Side-chain substitutions in a nanobody directed at ORF41

The target was the protein ORF41, represented by a sequence that may cover only one of its domains, and the binder was a nanobody (VHH) of 113 residues.

Target sequence: MEFPGADKVIVLDTAVGGGKMKHLALRKPMPGDLRGLKLLDVIQMDAGAVANLVPRIALNGFTAQHFYQLEPADLLEVMTEVATFFTKEQLPTQ

Starting nanobody: DVQLQASGGGSVQAGGSLRLSCVASQNINIFPVMGWYRQVPGSQRERVALIYGDAGYPAGSVEGRFTISRDNAKNSIYLQMNNLKPEDSAVYYCRALGLSLYWGQGTQVTVSS

Predicted structure:
Amino acid sequence: MEFPGADKVIVLDTAVGGGKMKHLALRKPMPGDLRGLKLLDVIQMDAGAVANLVPRIALNGFTAQHFYQLEPADLLEVMTEVATFFTKEQLPTQ
Amino acid sequence: DVQLQASGGGSVQAGGSLRLSCVASQNINIFPVMGWYRQVPGSQRERVALIYGDAGYPAGSVEGRFTISRDNAKNSIYLQMNNLKPEDSAVYYCRALGLSLYWGQGTQVTVSS
Repeated sequence: MEFPGADKVIVLDTAVGGGKMKHLALRKPMPGDLRGLKLLDVIQMDAGAVANLVPRIALNGFTAQHFYQLEPADLLEVMTEVATFFTKEQLPTQ
Repeated sequence: DVQLQASGGGSVQAGGSLRLSCVASQNINIFPVMGWYRQVPGSQRERVALIYGDAGYPAGSVEGRFTISRDNAKNSIYLQMNNLKPEDSAVYYCRALGLSLYWGQGTQVTVSS
């Protein structure tokens, strides 16, 4: 994968940044990345909170400006995947 | 404890249709986002469609062919898959984001030319 250190890589349906940004590569957030933010706002997918958090944990130069260019399907995917950093994964029981 | 049961997979000819169902063991209004993902062996799971409330958001690769919907009374989401192509062949998984991230077991879709 071309994004070493990423814990999540999101492939956008519609590139942002004048067509240059097709991916969002994210590392896991650390407590310092949440300074000035309410964790609950991020978990509840508040667009302003996610727009502020994403550039702090992006590995490929993804900015808040790129975030505000996201088409609705991409926006929903990005906000969902950011929220999943703060949820535990539960696999199906057999 | 939340369980998701996906069904409706099968074998069809290219151009055919299938409808996948995902039934939750709890009321689905507690999940802000649900959706379908698919995976072929050796690849990462790929987003197929997400649903937020009543609004469906198919991935670009399936837009115009696949529709995601929900029925709260049946605690279910559905994926209507039309004009199927061989590249749609995969194991399809439903996922719900709630207090945890819940996955269903996969259902195989095989599209032959």

The site combined helical and loop surfaces. Its helical part included Ile43, Gln44 and the stretch from Pro72 to Thr84, where Leu76 lay among the acidic Asp74, Glu77 and Glu81. Loops supplied Asp13, Met45 and the tail from Thr87 to Gln94. Residues are numbered sequentially along each chain, not by an antibody scheme. All structures and binding effects described here were computed, and only experiments could confirm them.

In the starting model, the nanobody's framework Arg47 formed salt bridges with target Asp13, Asp74 and Glu77, and Arg95 of CDR3 formed one with Glu81. Binder Val33 rested on target Met45, while Leu50, Tyr52 and Tyr57 of CDR2 gathered around target Leu76. Binder Leu101 and Trp103 made backbone hydrogen bonds with the tail. Each round modified the running best, initially this design, and was compared with it.

1. Ala59→Ser left predicted binding unchanged. This CDR2 position only grazed target Asp13, whether it held alanine or serine. A hydroxyl can donate a hydrogen bond to a carboxylate, but none formed in the model, and the starting design remained the running best.

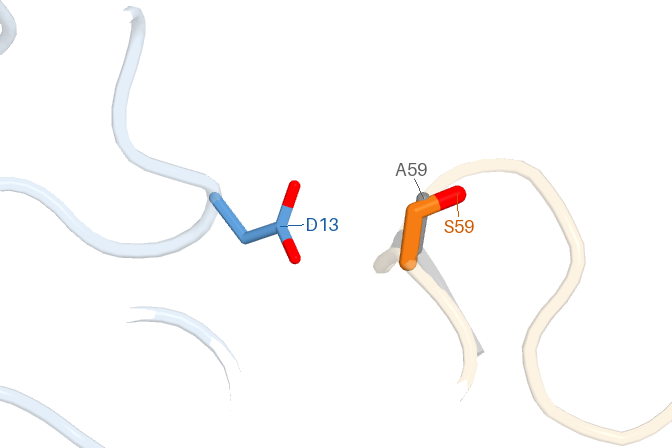
Ala59→Ser beside target Asp13, with the old side chain in gray, the new one in orange and target residues in blue. Dashes in these pictures mark polar contacts in a single prediction; only those that persist from model to model count as bonds in the text.

2. Pro32→Tyr/Ser100→Val improved predicted binding and became the running best. In CDR1, proline had scarcely reached target Met45, whereas the longer tyrosine lay against Gln44 and hydrogen-bonded to it. In CDR3, valine stayed at the margin of the target's tail, as serine had. Elsewhere, binder Val33 gained contact with target Leu76, and binder Leu97 with Thr80. The pair may have seated the loops more closely on the helical surface, although neither substitution could be credited alone.

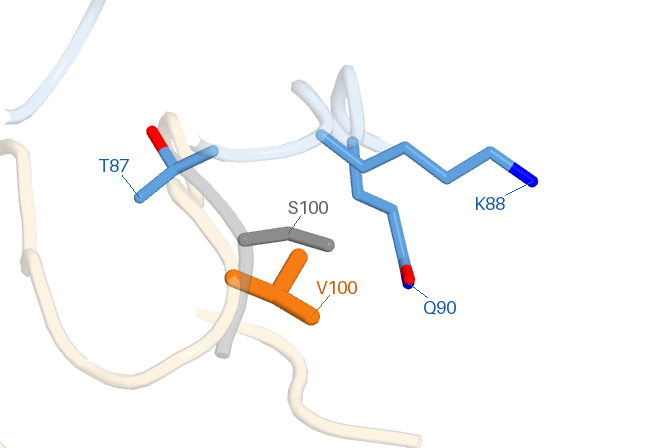
Ser100→Val with target Thr87, Lys88 and Gln90.

3. Tyr32→Asn/Val100→Thr scored about level with the running best and was not kept. The shorter asparagine gave up the packing and hydrogen bond with target Gln44, only brushing Ile43 and Met45, while threonine settled against Gln90. Either these changes offset each other or the tyrosine's contacts mattered less than their appearance suggested.

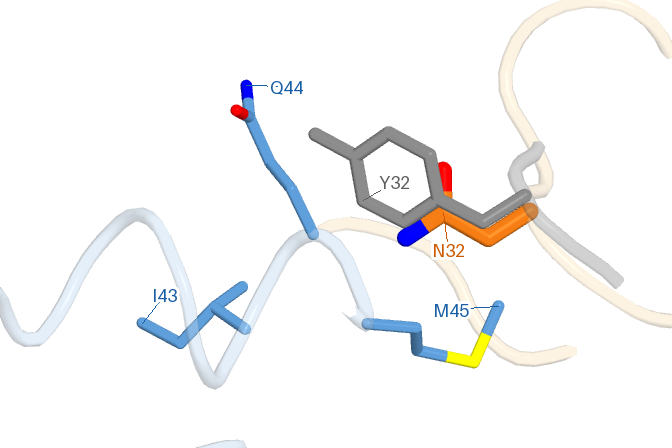
Tyr32→Asn with target Ile43, Gln44 and Met45.

4. Tyr52→Arg scored above the running best and replaced it. The CDR2 tyrosine had lain against target Met45 and Leu76, and arginine retained only the Leu76 contact, so the contacts did not account for the gain. One possibility was that a flexible, positively charged side chain suited this acidic region of the target, though it formed no salt bridge.

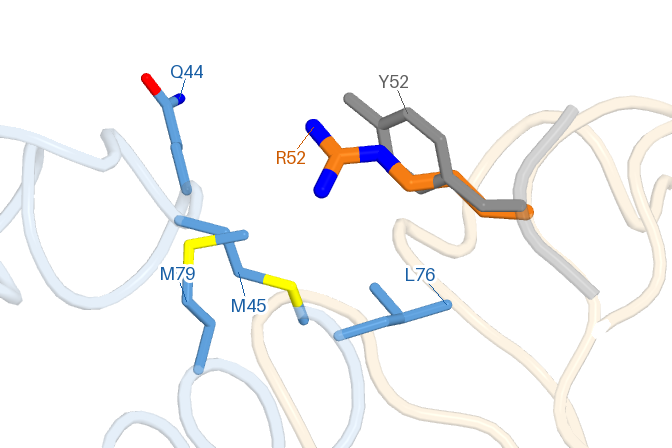
Tyr52→Arg with target Gln44, Met45, Leu76 and Met79.

5. Val100→Thr, now made alone, was predicted to be harmless but brought no benefit, and valine stayed. The two side chains are similar in shape, and both made only glancing contact with target Lys88 and Gln90, threonine also brushing Thr87. With so little of this position engaged, exchanging a methyl for a hydroxyl probably had little to act on.

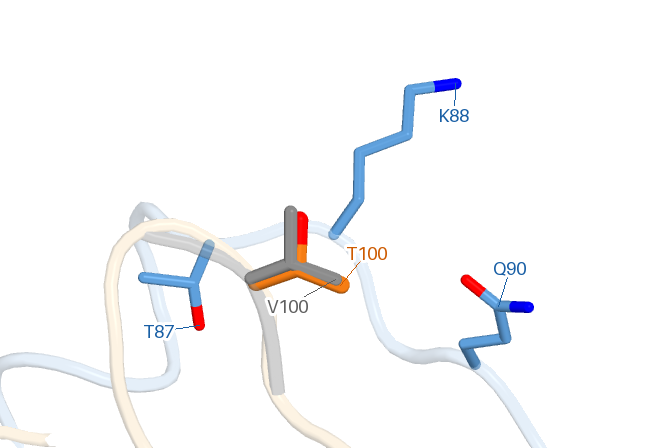
Val100→Thr with target Thr87, Lys88 and Gln90.

6. For Tyr32→Asn alone, the predicted effect was neutral. In the running best, the tyrosine now rested on target Ile43 and Gln44 without its earlier hydrogen bond, and asparagine merely skimmed these residues and Met45. Tyrosine was retained, but its ring appeared dispensable, which cautioned against attributing the gain in round 2 to its contacts.

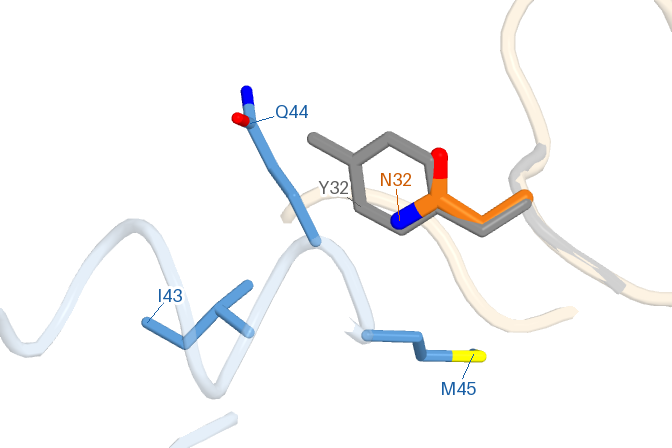
Tyr32→Asn with target Ile43, Gln44 and Met45.

7. Tyr32→Leu/Arg52→Lys made no appreciable difference to predicted binding and was not carried forward. Leucine lay against target Gln44 and Met45 instead of Ile43 and Gln44, and lysine preserved the contact with Leu76. Binder Val33 lost its packing on target Leu76 and Thr80, and binder Leu97 its packing on Thr80. These included the contacts gained in round 2, so they too seemed inessential.

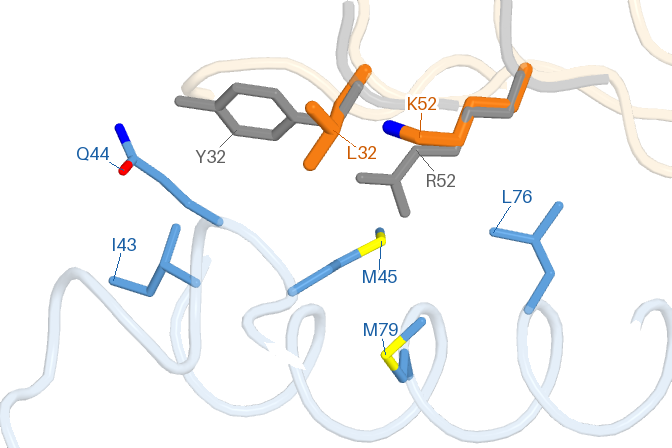
Tyr32→Leu/Arg52→Lys with target Ile43, Gln44, Met45, Leu76 and Met79.

8. With Arg52→Lys alone, predicted binding was unchanged, and arginine stayed. Both residues carry a positive charge at the end of a hydrocarbon stem, and both lay against target Leu76. Their equivalence suggested that these shared features mattered more than arginine's guanidinium group.

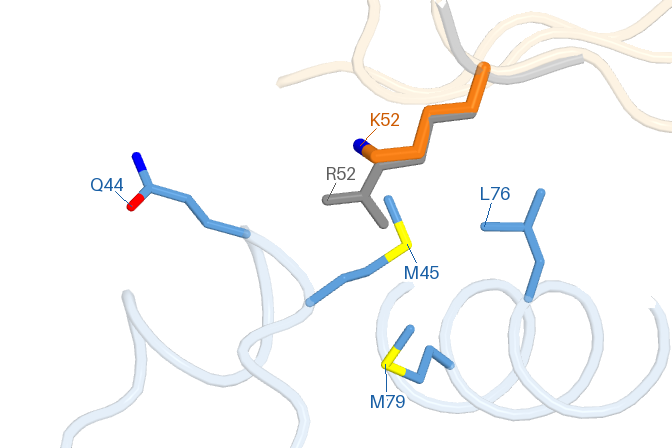
Arg52→Lys with target Gln44, Met45, Leu76 and Met79.

9. Val33→Tyr/Leu50→Asn scored far below the running best and was discarded. Valine in CDR1 had fitted against target Met45, Leu76 and Thr80, and leucine in CDR2 against Leu76 and Glu77. The variant could not be placed reliably on the target, so its new contacts were unknown. A bulky ring may have crowded this largely nonpolar patch, or a polar amide may have covered it poorly; the round could not distinguish the two.

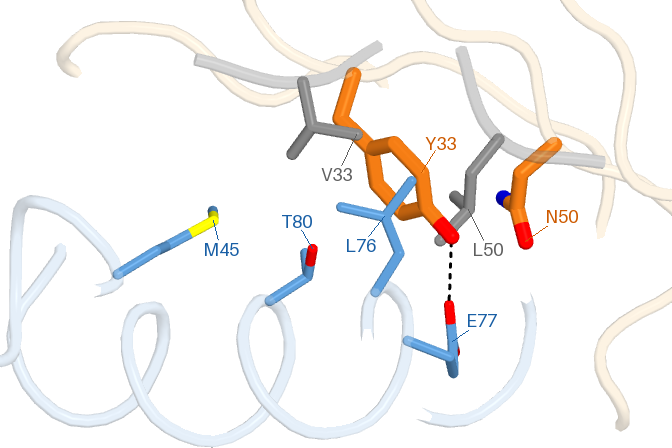
Val33→Tyr/Leu50→Asn with target Met45, Leu76, Glu77 and Thr80.

10. Pro58→Gly/Leu101→Asp had a positive predicted effect and became the running best. In CDR2, glycine remained as peripheral to target Asp13 and Ala73 as proline had been. In CDR3, aspartate kept the backbone hydrogen bonds with target Lys88 and Gln90, but lost leucine's packing on Thr84 and Glu89 and brought a negative charge close to Glu89. These local changes did not explain an improvement. Binder Arg52 did gain a hydrogen bond to the backbone of target Gln44, perhaps because glycine let CDR2 relax, but the contribution of each substitution remained unresolved.

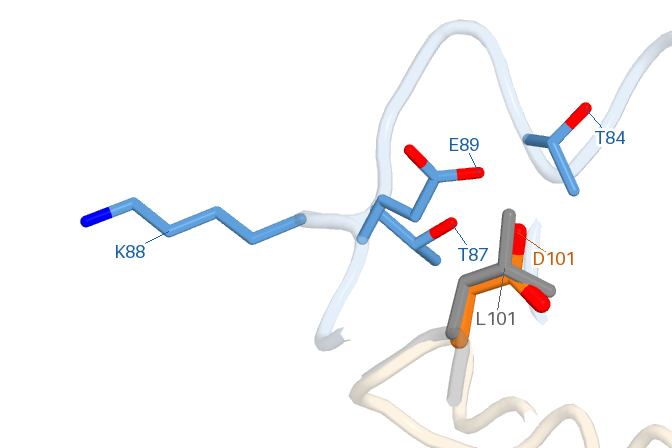
Leu101→Asp with target Thr84, Thr87, Lys88 and Glu89.

11. Leu50→Met/Arg52→Tyr greatly reduced predicted binding and was dropped. Methionine kept leucine's contacts with target Leu76 and Glu77 and also reached Thr80, which binder Val33 ceased to pack against. Tyrosine still lay on Leu76 but lacked arginine's charge and its hydrogen bond to the Gln44 backbone. Reversing the substitution of round 4 plausibly accounted for part of the loss, and methionine may also have disturbed the fit of Val33.

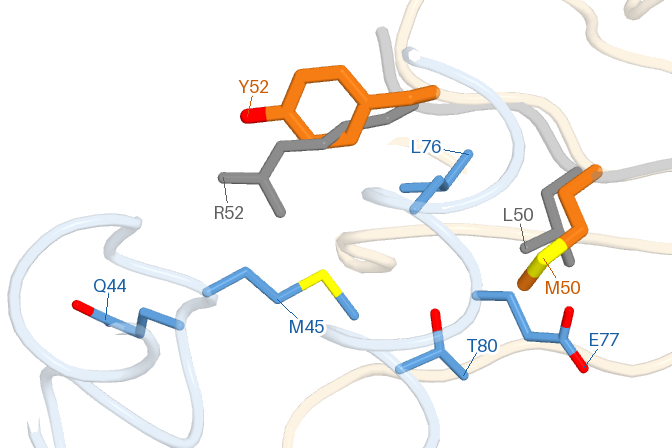
Leu50→Met/Arg52→Tyr with target Gln44, Met45, Leu76, Glu77 and Thr80.

12. Tyr57→Phe/Arg95→Lys was predicted to be severely harmful and was not adopted. The CDR2 tyrosine had covered target Pro72, Ala73 and Leu76, and the CDR3 arginine had formed the salt bridge with Glu81. Although both substitutions were conservative, one removing a hydroxyl and the other keeping a positive charge, no dependable model of the complex emerged.

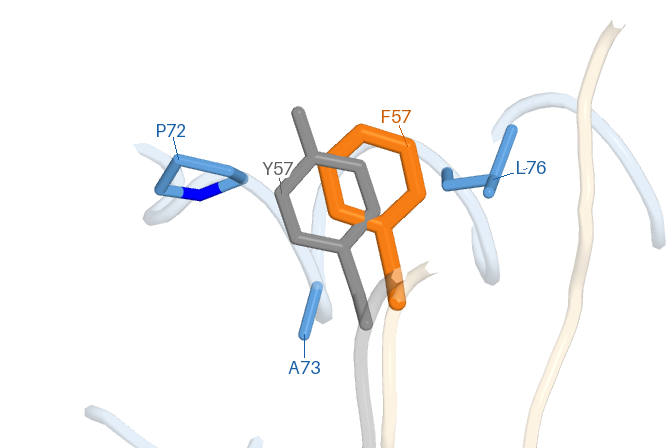
Tyr57→Phe with target Pro72, Ala73 and Leu76.

13. Tyr57→Phe by itself scored alongside the running best, which kept its tyrosine. Phenylalanine covered the same target residues, Pro72, Ala73 and Leu76, indicating that the ring sufficed without the hydroxyl. This pointed to Arg95→Lys as the likely source of the loss in round 12, though it was not tested alone. Lysine is shorter and lacks the planar group with which arginine can engage both oxygens of a carboxylate such as Glu81.

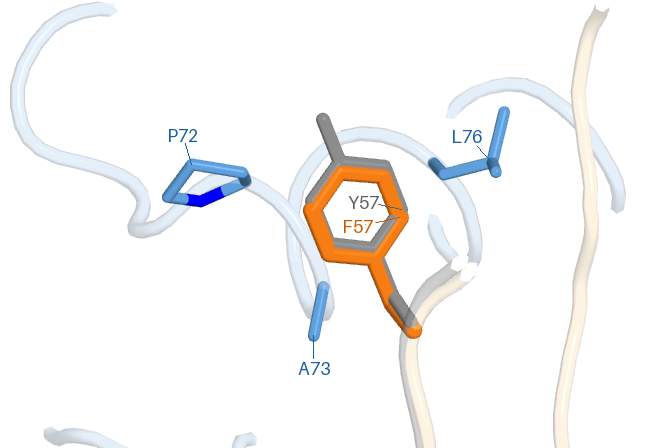
Tyr57→Phe with target Pro72, Ala73 and Leu76.

14. The predicted effect of Leu99→Asn/Asp101→Glu was negative, and the running best stood. Binder position 99 touched the target only lightly with either residue. Glutamate kept the backbone bonds at position 101, but its longer side chain now pressed against the like-charged target Glu89. Binder Trp103 lost its hydrogen bonds to Glu89 and the Gln90 backbone, and binder Gln105 its packing on Pro92. Repulsion may have loosened the target's tail, although a contribution from Asn99 could not be excluded.

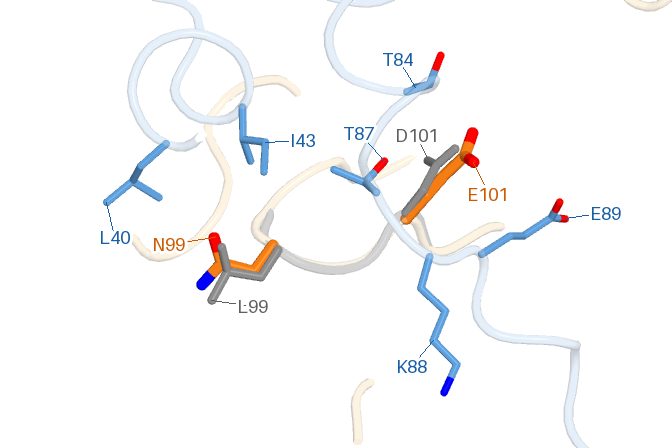
Leu99→Asn/Asp101→Glu with target Leu40, Ile43, Thr84, Thr87, Lys88 and Glu89.

15. Arg95→Tyr/Leu99→Gln sharply reduced predicted binding and was set aside. The modelled placement was too uncertain to define new contacts. Leucine had only brushed target Leu40, Ile43, Thr87 and Lys88, whereas arginine had made a salt bridge with Glu81 that neutral tyrosine could not reproduce. Together with round 12, this made position 95 the likelier cause, though both variants lacking Leu99 had also fared worse.

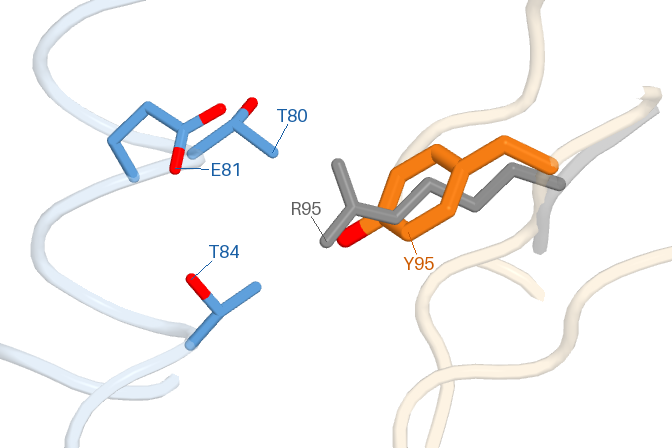
Arg95→Tyr with target Thr80, Glu81 and Thr84.

16. Arg52→Lys, made in the design from round 10, again left predicted binding unchanged, and arginine was retained. Lysine lay against target Leu76 but did not hydrogen-bond to the Gln44 backbone. That bond therefore appeared dispensable, which weakened it as an explanation for either the gain in round 10 or the loss in round 11.

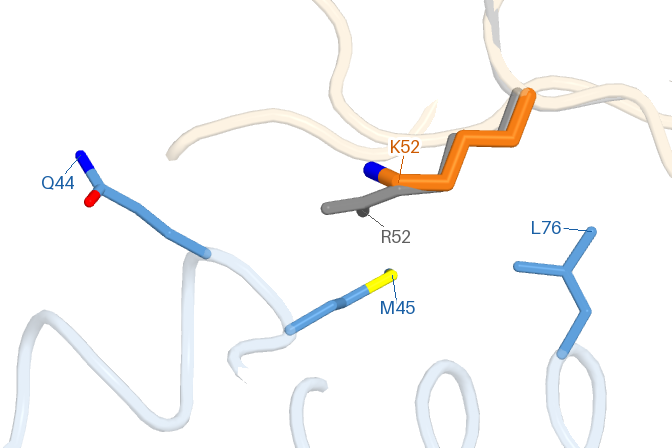
Arg52→Lys with target Gln44, Met45 and Leu76.

The best design overall was that of round 10, carrying Pro32→Tyr/Tyr52→Arg/Pro58→Gly/Ser100→Val/Leu101→Asp. It scored far above the starting nanobody, and its interface was predicted with confidence.

Final nanobody: DVQLQASGGGSVQAGGSLRLSCVASQNINIFYVMGWYRQVPGSQRERVALIRGDAGYGAGSVEGRFTISRDNAKNSIYLQMNNLKPEDSAVYYCRALGLVDYWGQGTQVTVSS

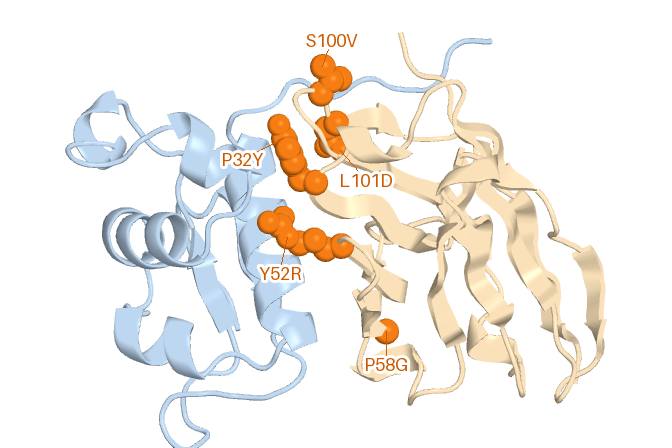
The whole final complex, with the target in pale blue, the binder in pale orange and the side chains that differ from the start as orange spheres.

Taken together, the predictions favored a binder that covered the nonpolar patch around target Leu76 and met the neighboring acids with positive charge. On the binder, this meant the compact aliphatic Val33 and Leu50, an aromatic ring at 57, either arginine or lysine at 52, and arginine at 95 facing target Glu81. Binder Arg47, Leu97 and Trp103 also carried the modelled interface, through salt bridges, packing and bonds to the tail respectively, but were never varied. Position 101 bonded to the tail through its backbone and accommodated aspartate, while positions 32, 59 and 100 tolerated the alternatives tried. The changes to avoid, with the caveat that each was predicted to be harmful as part of a pair, were replacing Arg95, putting a bulky ring at 33 with a polar residue at 50, restoring tyrosine at 52 beside methionine at 50, and extending the acid at 101 toward target Glu89 while making 99 polar.